A cysteine lay at the heart of the site, set in a helix among small alanine and glycine residues. The target was an Ohr family peroxiredoxin from Pseudomonadota, a member of a group of enzymes that use cysteine to reduce organic hydroperoxides. Every structure and outcome described here was computed by a model, and none was measured in an experiment.

The target sequence, possibly a single domain of the protein, was: FLDVKLPQPHPAAENLFAAAWSACYIGAIQLAAGQRKVKLASEPEVDAEIDLNQAGGAFFLSARLNVRVPGVEREVAQQLIEAAHGICPYSTAVHGNIDVMTTLV

The starting design, an 84-residue minibinder, was: SSEAAQETAKEIKNDPEGKKLGEEMEKQLKLLEEKVSPEAAEALAPAVALNARMMLQLIKMGGDEDETINMFRKNVQRLIDAAQ

The two are predicted to dock like this:
Amino acid sequence: FLDVKLPQPHPAAENLFAAAWSACYIGAIQLAAGQRKVKLASEPEVDAEIDLNQAGGAFFLSARLNVRVPGVEREVAQQLIEAAHGICPYSTAVHGNIDVMTTLV
Amino acid sequence: SSEAAQETAKEIKNDPEGKKLGEEMEKQLKLLEEKVSPEAAEALAPAVALNARMMLQLIKMGGDEDETINMFRKNVQRLIDAAQ
């Protein structure tokens, strides 16, 4: 168990979870773009950073998703990101339960 | 799990529009098992299956099959890279 936020050796559970979420989110952006007939200039990039936190006797996750959506205007990229949160089951599984900060870079 | 992901590959292969994608998914699951530890492969197999299901939906909406399979292949490579 982790009692505080710690760096982990590879592969840590948090790193595998981050990888799965990132791949899911990339696929969700690609699907959302297809649904809206938006052509992406190249593949989206998602870097998911997962923290394991402790408060009292409880352990909980928080996340930062850093997203690039090449070749679309920022407003369109933001719409795709919002749609992707509704498609990606990792995003919907944690909705309302953990802090997820998504940044369009 | 790897077992659930293999069942997904069979489902996709049986879809009229999914045969090539499902065959690629089987190849990618095998590649994952070759490239990463057994524990990582077991943990990531569901992510491969999920990505394949999303790519099948792209194909069904009129997406180009070869481009979509290439997207899938690259998405799995990102999982492999992250797990090494």

The binder's third helix ran along the target from L16, past the cysteine, C24, to Q35. Its fourth helix lay alongside, meeting the target's A19, A23, I26, Q30 and the loop residue E43. In each round a script mutated the parent sequence, meaning the best design so far, and the variant was compared with that parent. All mutations were in the binder.

## Round 1: Q57R/K74R

In the binder's third helix, Q57 rested against the target's L31, and in the fourth, K74 lay against the target's E43. Changing both to arginine left predicted binding about the same, and the parent was kept. R57 still touched L31, while R74 added a salt bridge to its contact with E43. Such ion pairs often yield little when exposed to water, which may explain the lack of a gain.

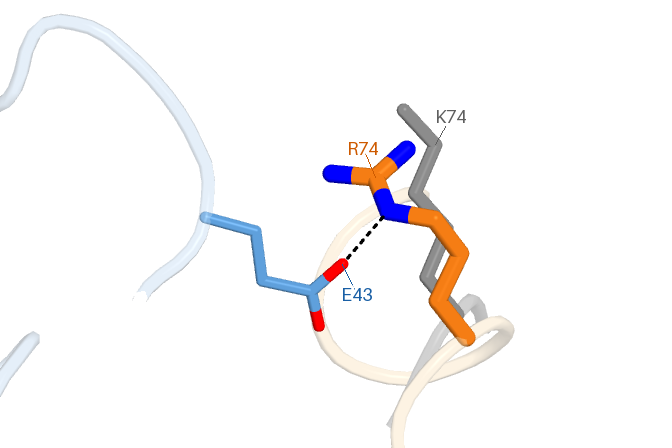
K74R beside the target's E43, with the old side chain in gray, the new one in orange and target residues in blue. Here and below, any dashes link polar atoms that lie close in one sampled model; the discussion ignores those that don't recur across predictions.

## Round 2: A47Y/M54L

Both positions were in the third helix, where A47 faced the target's A20 and M54 spread over the target's C24, G27, A28 and L31. The variant was predicted to impair binding severely and was dropped. The model could not place it on the target with confidence. Tyrosine may have been too large for a spot where two alanines met, or branched leucine may have fitted the shallow surface less well than flexible methionine.

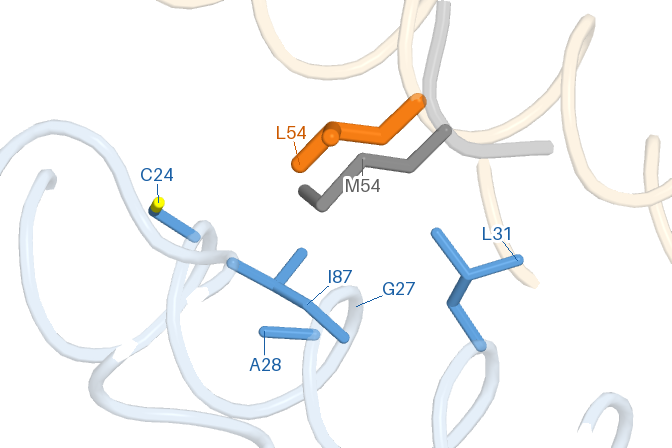
M54L with the target's C24, G27, A28, L31 and I87.

## Round 3: L58N/M71S

The binder's L58 covered the target's Q30 and L31, and M71 reached Q30 from the fourth helix. With asparagine and serine in their places, the design came out behind in the prediction and was set aside. No reliable bound arrangement emerged. Both mutations exchanged a hydrophobic side chain for a small polar one, so lost packing around Q30 was a plausible cause.

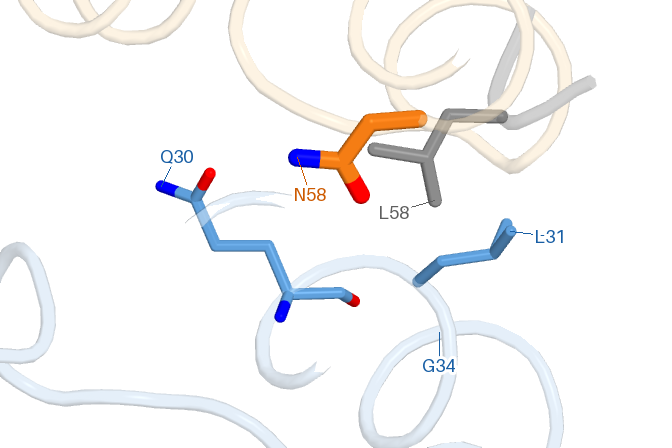
L58N with the target's Q30, L31 and G34.

## Round 4: M55S/L79F

M55 of the binder lay over the target's G27, while L79, in the fourth helix, sat on the target's A19 and A23. This pair made the design less likely to bind, by the model, and the parent stayed. The variant's position on the target was uncertain. Serine may have left a gap over the glycine, or phenylalanine may have crowded the alanines.

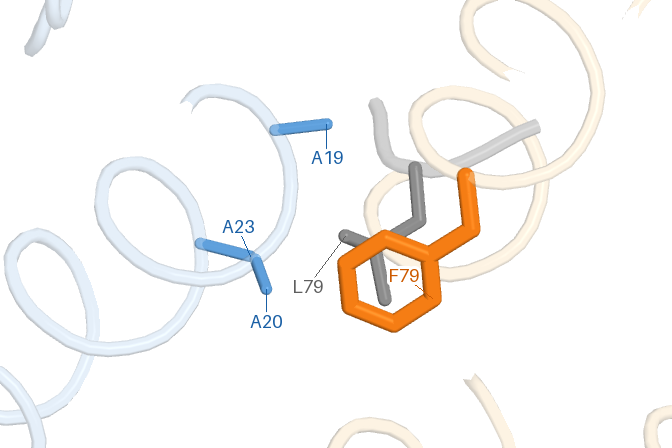
L79F with the target's A19, A20 and A23.

## Round 5: K74F/L79K

These mutations replaced the lysine next to the target's E43 and the leucine on its A19 and A23. The variant fell far behind in the prediction and was discarded. It had no dependable pose from which to read contacts. A positive charge had been taken from beside an acid and another placed against a nonpolar patch, and the cost of burying that lysine seemed the likelier problem.

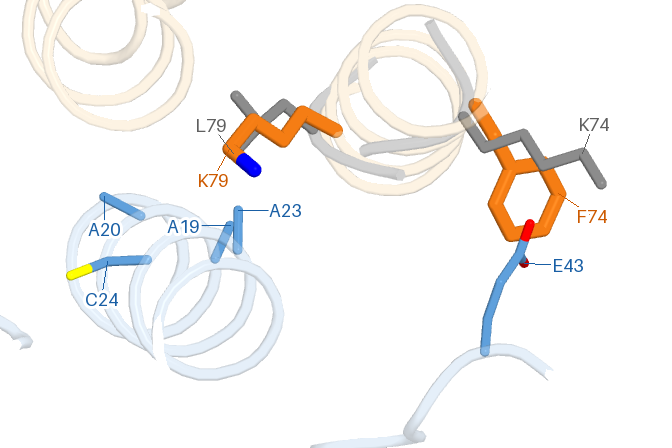
L79K and K74F, laid onto the parent's pose, with the target's A19, A20, A23, C24 and E43.

## Round 6: N75T

N75, in the binder's fourth helix, formed a hydrogen bond with the target's Q30. Threonine here made no appreciable difference to predicted binding, so the parent was retained. T75 gave up the hydrogen bond and packed against the target's A23 instead. Either the bond was worth little or the new contact made up for it.

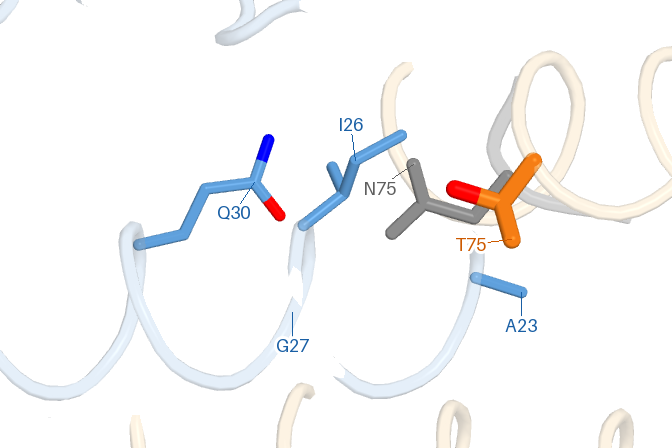
N75T with the target's A23, I26, G27 and Q30.

## Round 7: M71Q/N75Q

The binder's M71 and N75 both met the target's Q30, one by packing and the other by a hydrogen bond. Making both glutamine was predicted to impair binding, and the variant was not kept. The model settled on no clear complex. Position 75 had tolerated compact threonine, so the longer glutamine may have been cramped, although the lost hydrophobic surface at 71 could equally have been responsible.

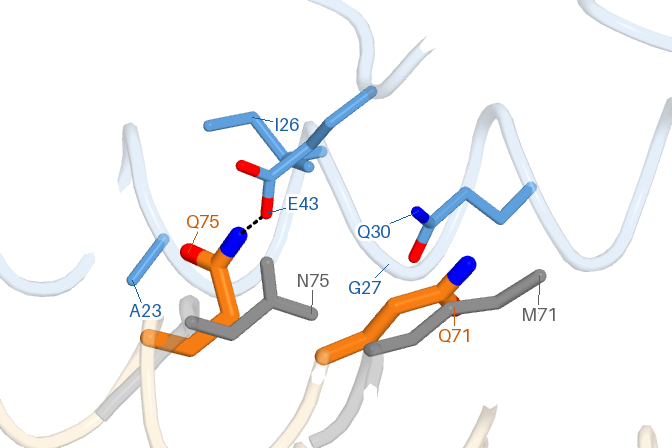
N75Q and M71Q with the target's A23, I26, G27, Q30 and E43.

## Round 8: R78G

R78, in the binder's fourth helix, leaned on the target's I26 and formed a salt bridge with its E43. With the side chain removed altogether, the design came out roughly level in the prediction, and the parent remained. G78 made no lasting contact with the target. The arginine had apparently contributed little overall, in line with the unrewarded salt bridge of round 1.

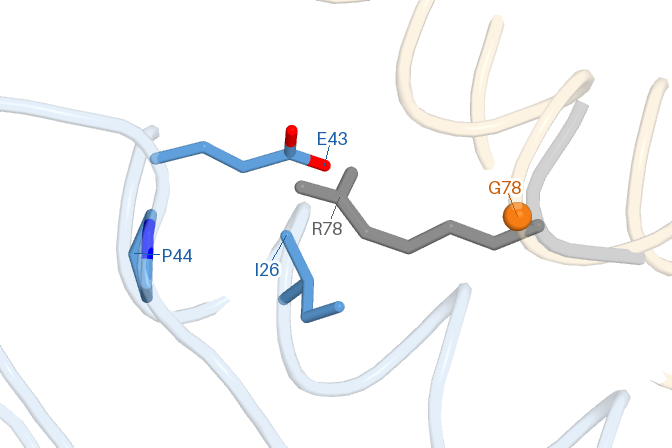
R78G with the target's I26, E43 and P44.

## Round 9: L58F/L79S

Two binder leucines changed together: L58, on the target's Q30 and L31, and L79, on its A19 and A23. The result was much less likely to bind, by the model, and was rejected. It could not be docked with any certainty. The aromatic ring may have fitted poorly at 58, and serine was probably too small and polar to cover the alanines.

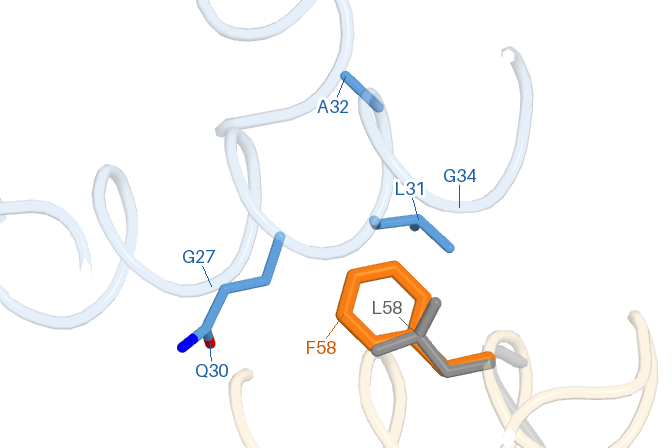
L58F, laid onto the parent's pose, with the target's G27, Q30, L31, A32 and G34.

## Round 10: L58F/L79I

Phenylalanine again replaced the leucine on the target's Q30 and L31, this time with isoleucine over its A19 and A23. The pair was predicted to impair binding greatly, leaving the parent in place. Again the pose was unresolved. Keeping position 79 hydrophobic had not rescued the design, which cast suspicion on L58F. However, isoleucine branches closer to the backbone than leucine and might itself have fitted badly.

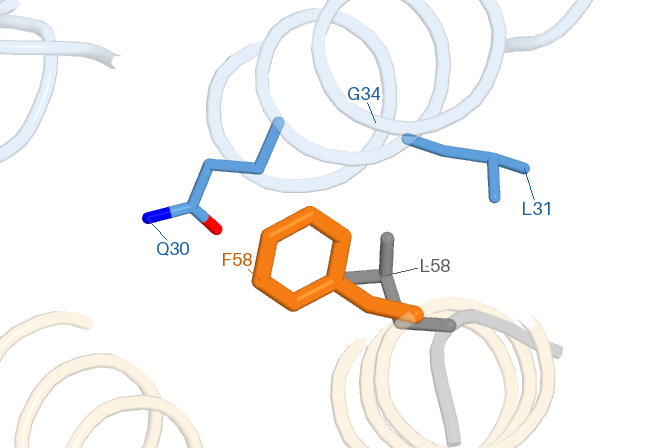
L58F with the target's Q30, L31 and G34.

## Round 11: L50W/N51K

In the third helix, L50 nestled against the target's C24, P89 and Y90, and N51 made a hydrogen bond to the backbone of the target's A23. This variant came out far behind in the prediction and went no further. The model found no convincing placement for it. Tryptophan may have overfilled the space beside the cysteine, or lysine may have brought an unpaired charge into the middle of the interface.

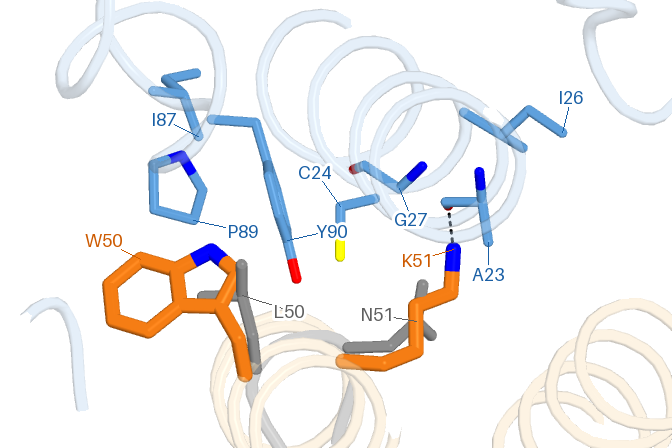
L50W and N51K with the target's A23, C24, I26, G27, I87, P89 and Y90.

## Round 12: N51Y/M71H

The binder's N51, bonded to the backbone of the target's A23, and M71, resting on the target's Q30, both became aromatic. By the model, the design was far less likely to bind, and it was abandoned. Its bound structure was left in doubt. Like lysine before it, tyrosine may have been too large for a position so close to the target's backbone, though neither had been tested alone.

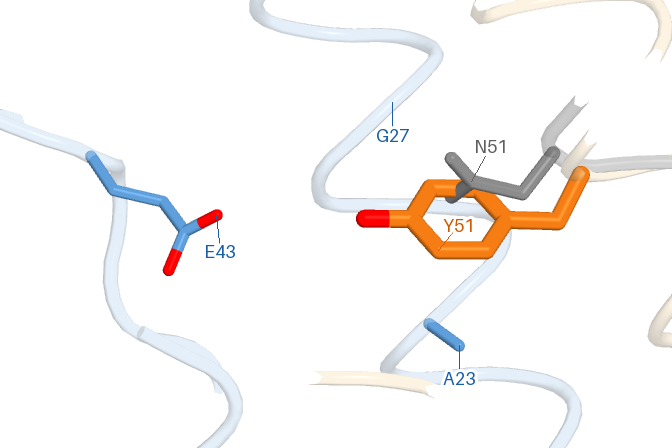
N51Y with the target's A23, G27 and E43.

## Round 13: R78H

Histidine replaced the binder arginine that touched the target's I26 and paired with its E43. This single mutation was predicted to improve binding greatly, and the variant became the parent sequence. H78 formed a hydrogen bond with the target's S22 and packed against S22, A23 and I26, while the binder's A82 gained contact with the target's A19. Since glycine had matched arginine, the benefit probably came from these new interactions more than from removing the charge. A compact polar ring seemed able to pack and hydrogen-bond close to the target helix.

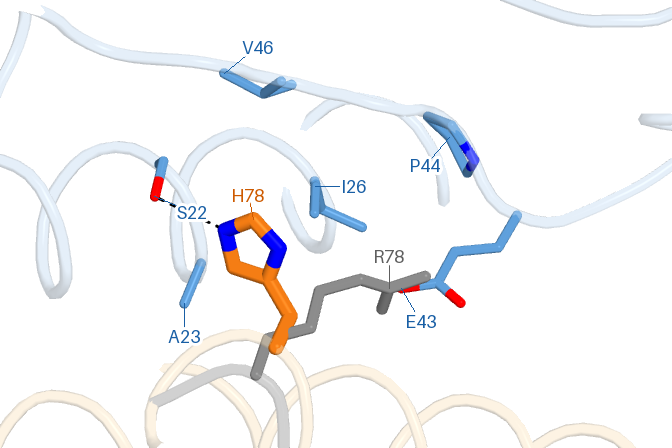
R78H with the target's S22, A23, I26, E43, P44 and V46.

## Round 14: K74N/L79F

On the new parent, mutations were made at K74, beside the target's E43, and L79, over its A19 and A23. The variant trailed far behind in the prediction and was not carried forward. No trustworthy pose was obtained. Every variant that altered L79 had now fared poorly, suggesting a close fit for leucine, but each had also carried a second mutation.

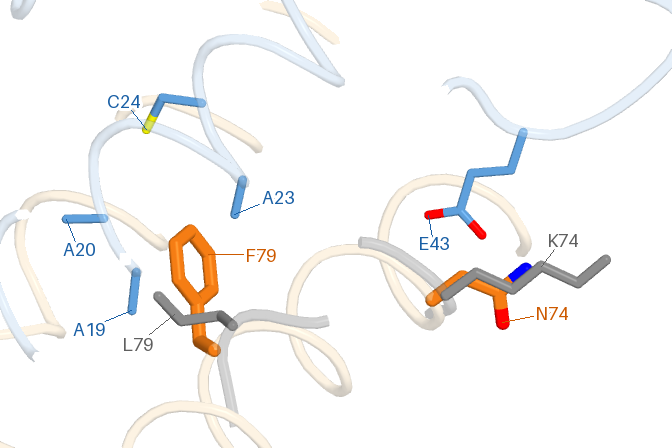
L79F and K74N with the target's A19, A20, A23, C24 and E43.

## Round 15: L44Y

L44, in the binder's third helix, packed against the target's L16. Tyrosine here was predicted to impair binding sharply, so leucine stayed. Y44 still touched L16 and also reached the target's A19, but farther along the helix the binder's M61 lost a contact with the target's G34. The larger ring may have shifted the whole helix, although the contacts alone did not account for so large a loss.

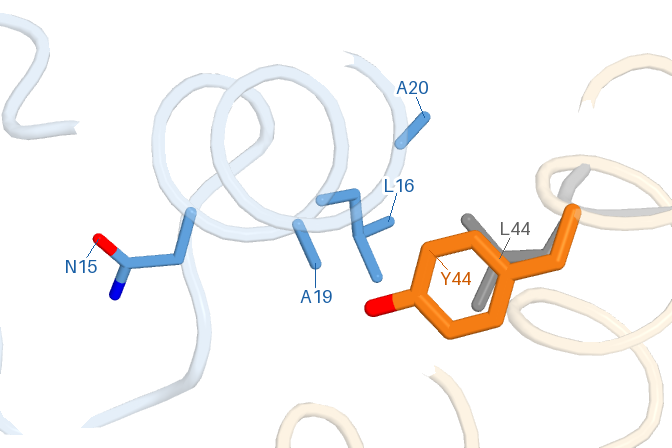
L44Y with the target's N15, L16, A19 and A20.

## Round 16: E39H/M55Y

Both mutations fell in the third helix, where E39 only grazed the target's H10 and M55 lay over the target's G27. The variant came out ahead in the prediction and became the parent sequence. H39 packed against H10, and Y55 both packed against and hydrogen-bonded to the target's Q30. The binder's N75 left Q30 to rest on the target's A23 and bond to its backbone, a bond that the binder's N51 lost. Tyrosine's broad ring and hydroxyl plausibly suited the glutamine, but the gain could not be assigned to either mutation alone.

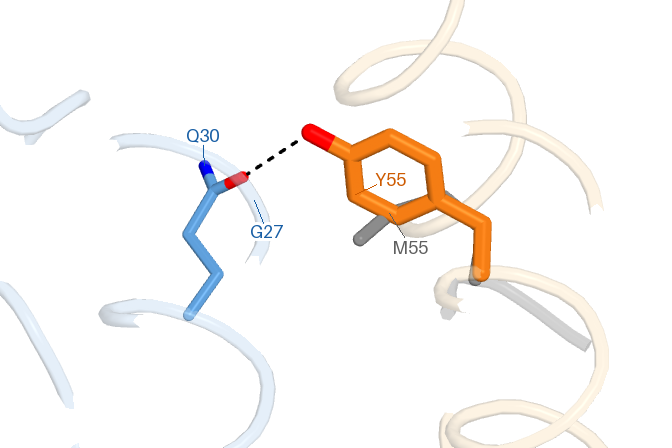
M55Y with the target's G27 and Q30.

## Round 17: T68V/A83V

In the fourth helix, T68 had no persistent contact with the target, and A83 just brushed the target's L16 and A19. With valine at both positions the design was more likely to bind, by the model, and both mutations were kept. V68 still made no regular contact, and V83 only skimmed the target's P11, L16 and A19. These contacts did not explain the gain, which may have reflected better packing within the binder.

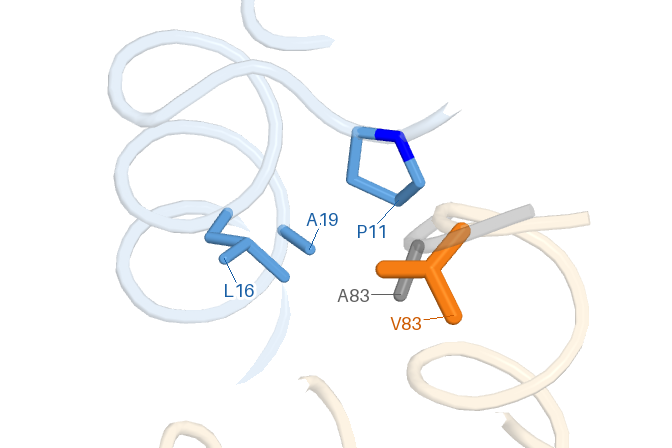
A83V with the target's P11, L16 and A19.

## The resulting design

The best design overall carried E39H/M55Y/T68V/R78H/A83V. It came out far ahead of the starting design in the prediction, with a confidently modelled interface.

Its sequence was: SSEAAQETAKEIKNDPEGKKLGEEMEKQLKLLEEKVSPHAAEALAPAVALNARMYLQLIKMGGDEDEVINMFRKNVQHLIDAVQ

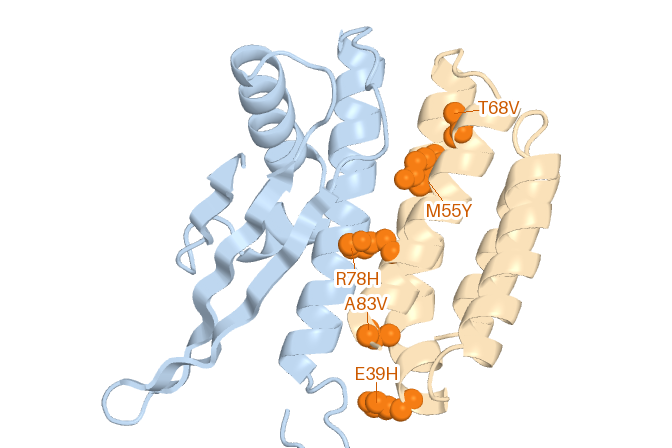
The whole final complex, with the target in pale blue, the binder in pale orange and the side chains that differ from the start as orange spheres.

## What the target favored

The predictions favored a closely fitted, mostly aliphatic surface against the target helix. In the binder's third helix, this meant L44 on L16, a small A47 on A20, L50 against C24, P89 and Y90, and M54 over C24, G27 and A28, with L58 and M61 around L31. In the fourth helix, M71 covered Q30 and L79 covered A19 and A23. Apart from L44, the evidence for keeping these residues came from paired mutations, and M61 was never varied.

Beside this core, the predictions favored side chains that could both pack and hydrogen-bond. The clearest case was the binder's H78 against the target's S22, A23 and I26. Y55 on the target's Q30 was favored in combination with H39, and position 75 accepted a compact asparagine or threonine.

Salt bridges to the target's E43 brought no evident predicted benefit. The changes to avoid, by the model, were tyrosine at binder position 44 and, less certainly, bulkier residues at 47, 50, 51, 58 and 79, or polar and charged replacements for the hydrophobic side chains that covered the target helix.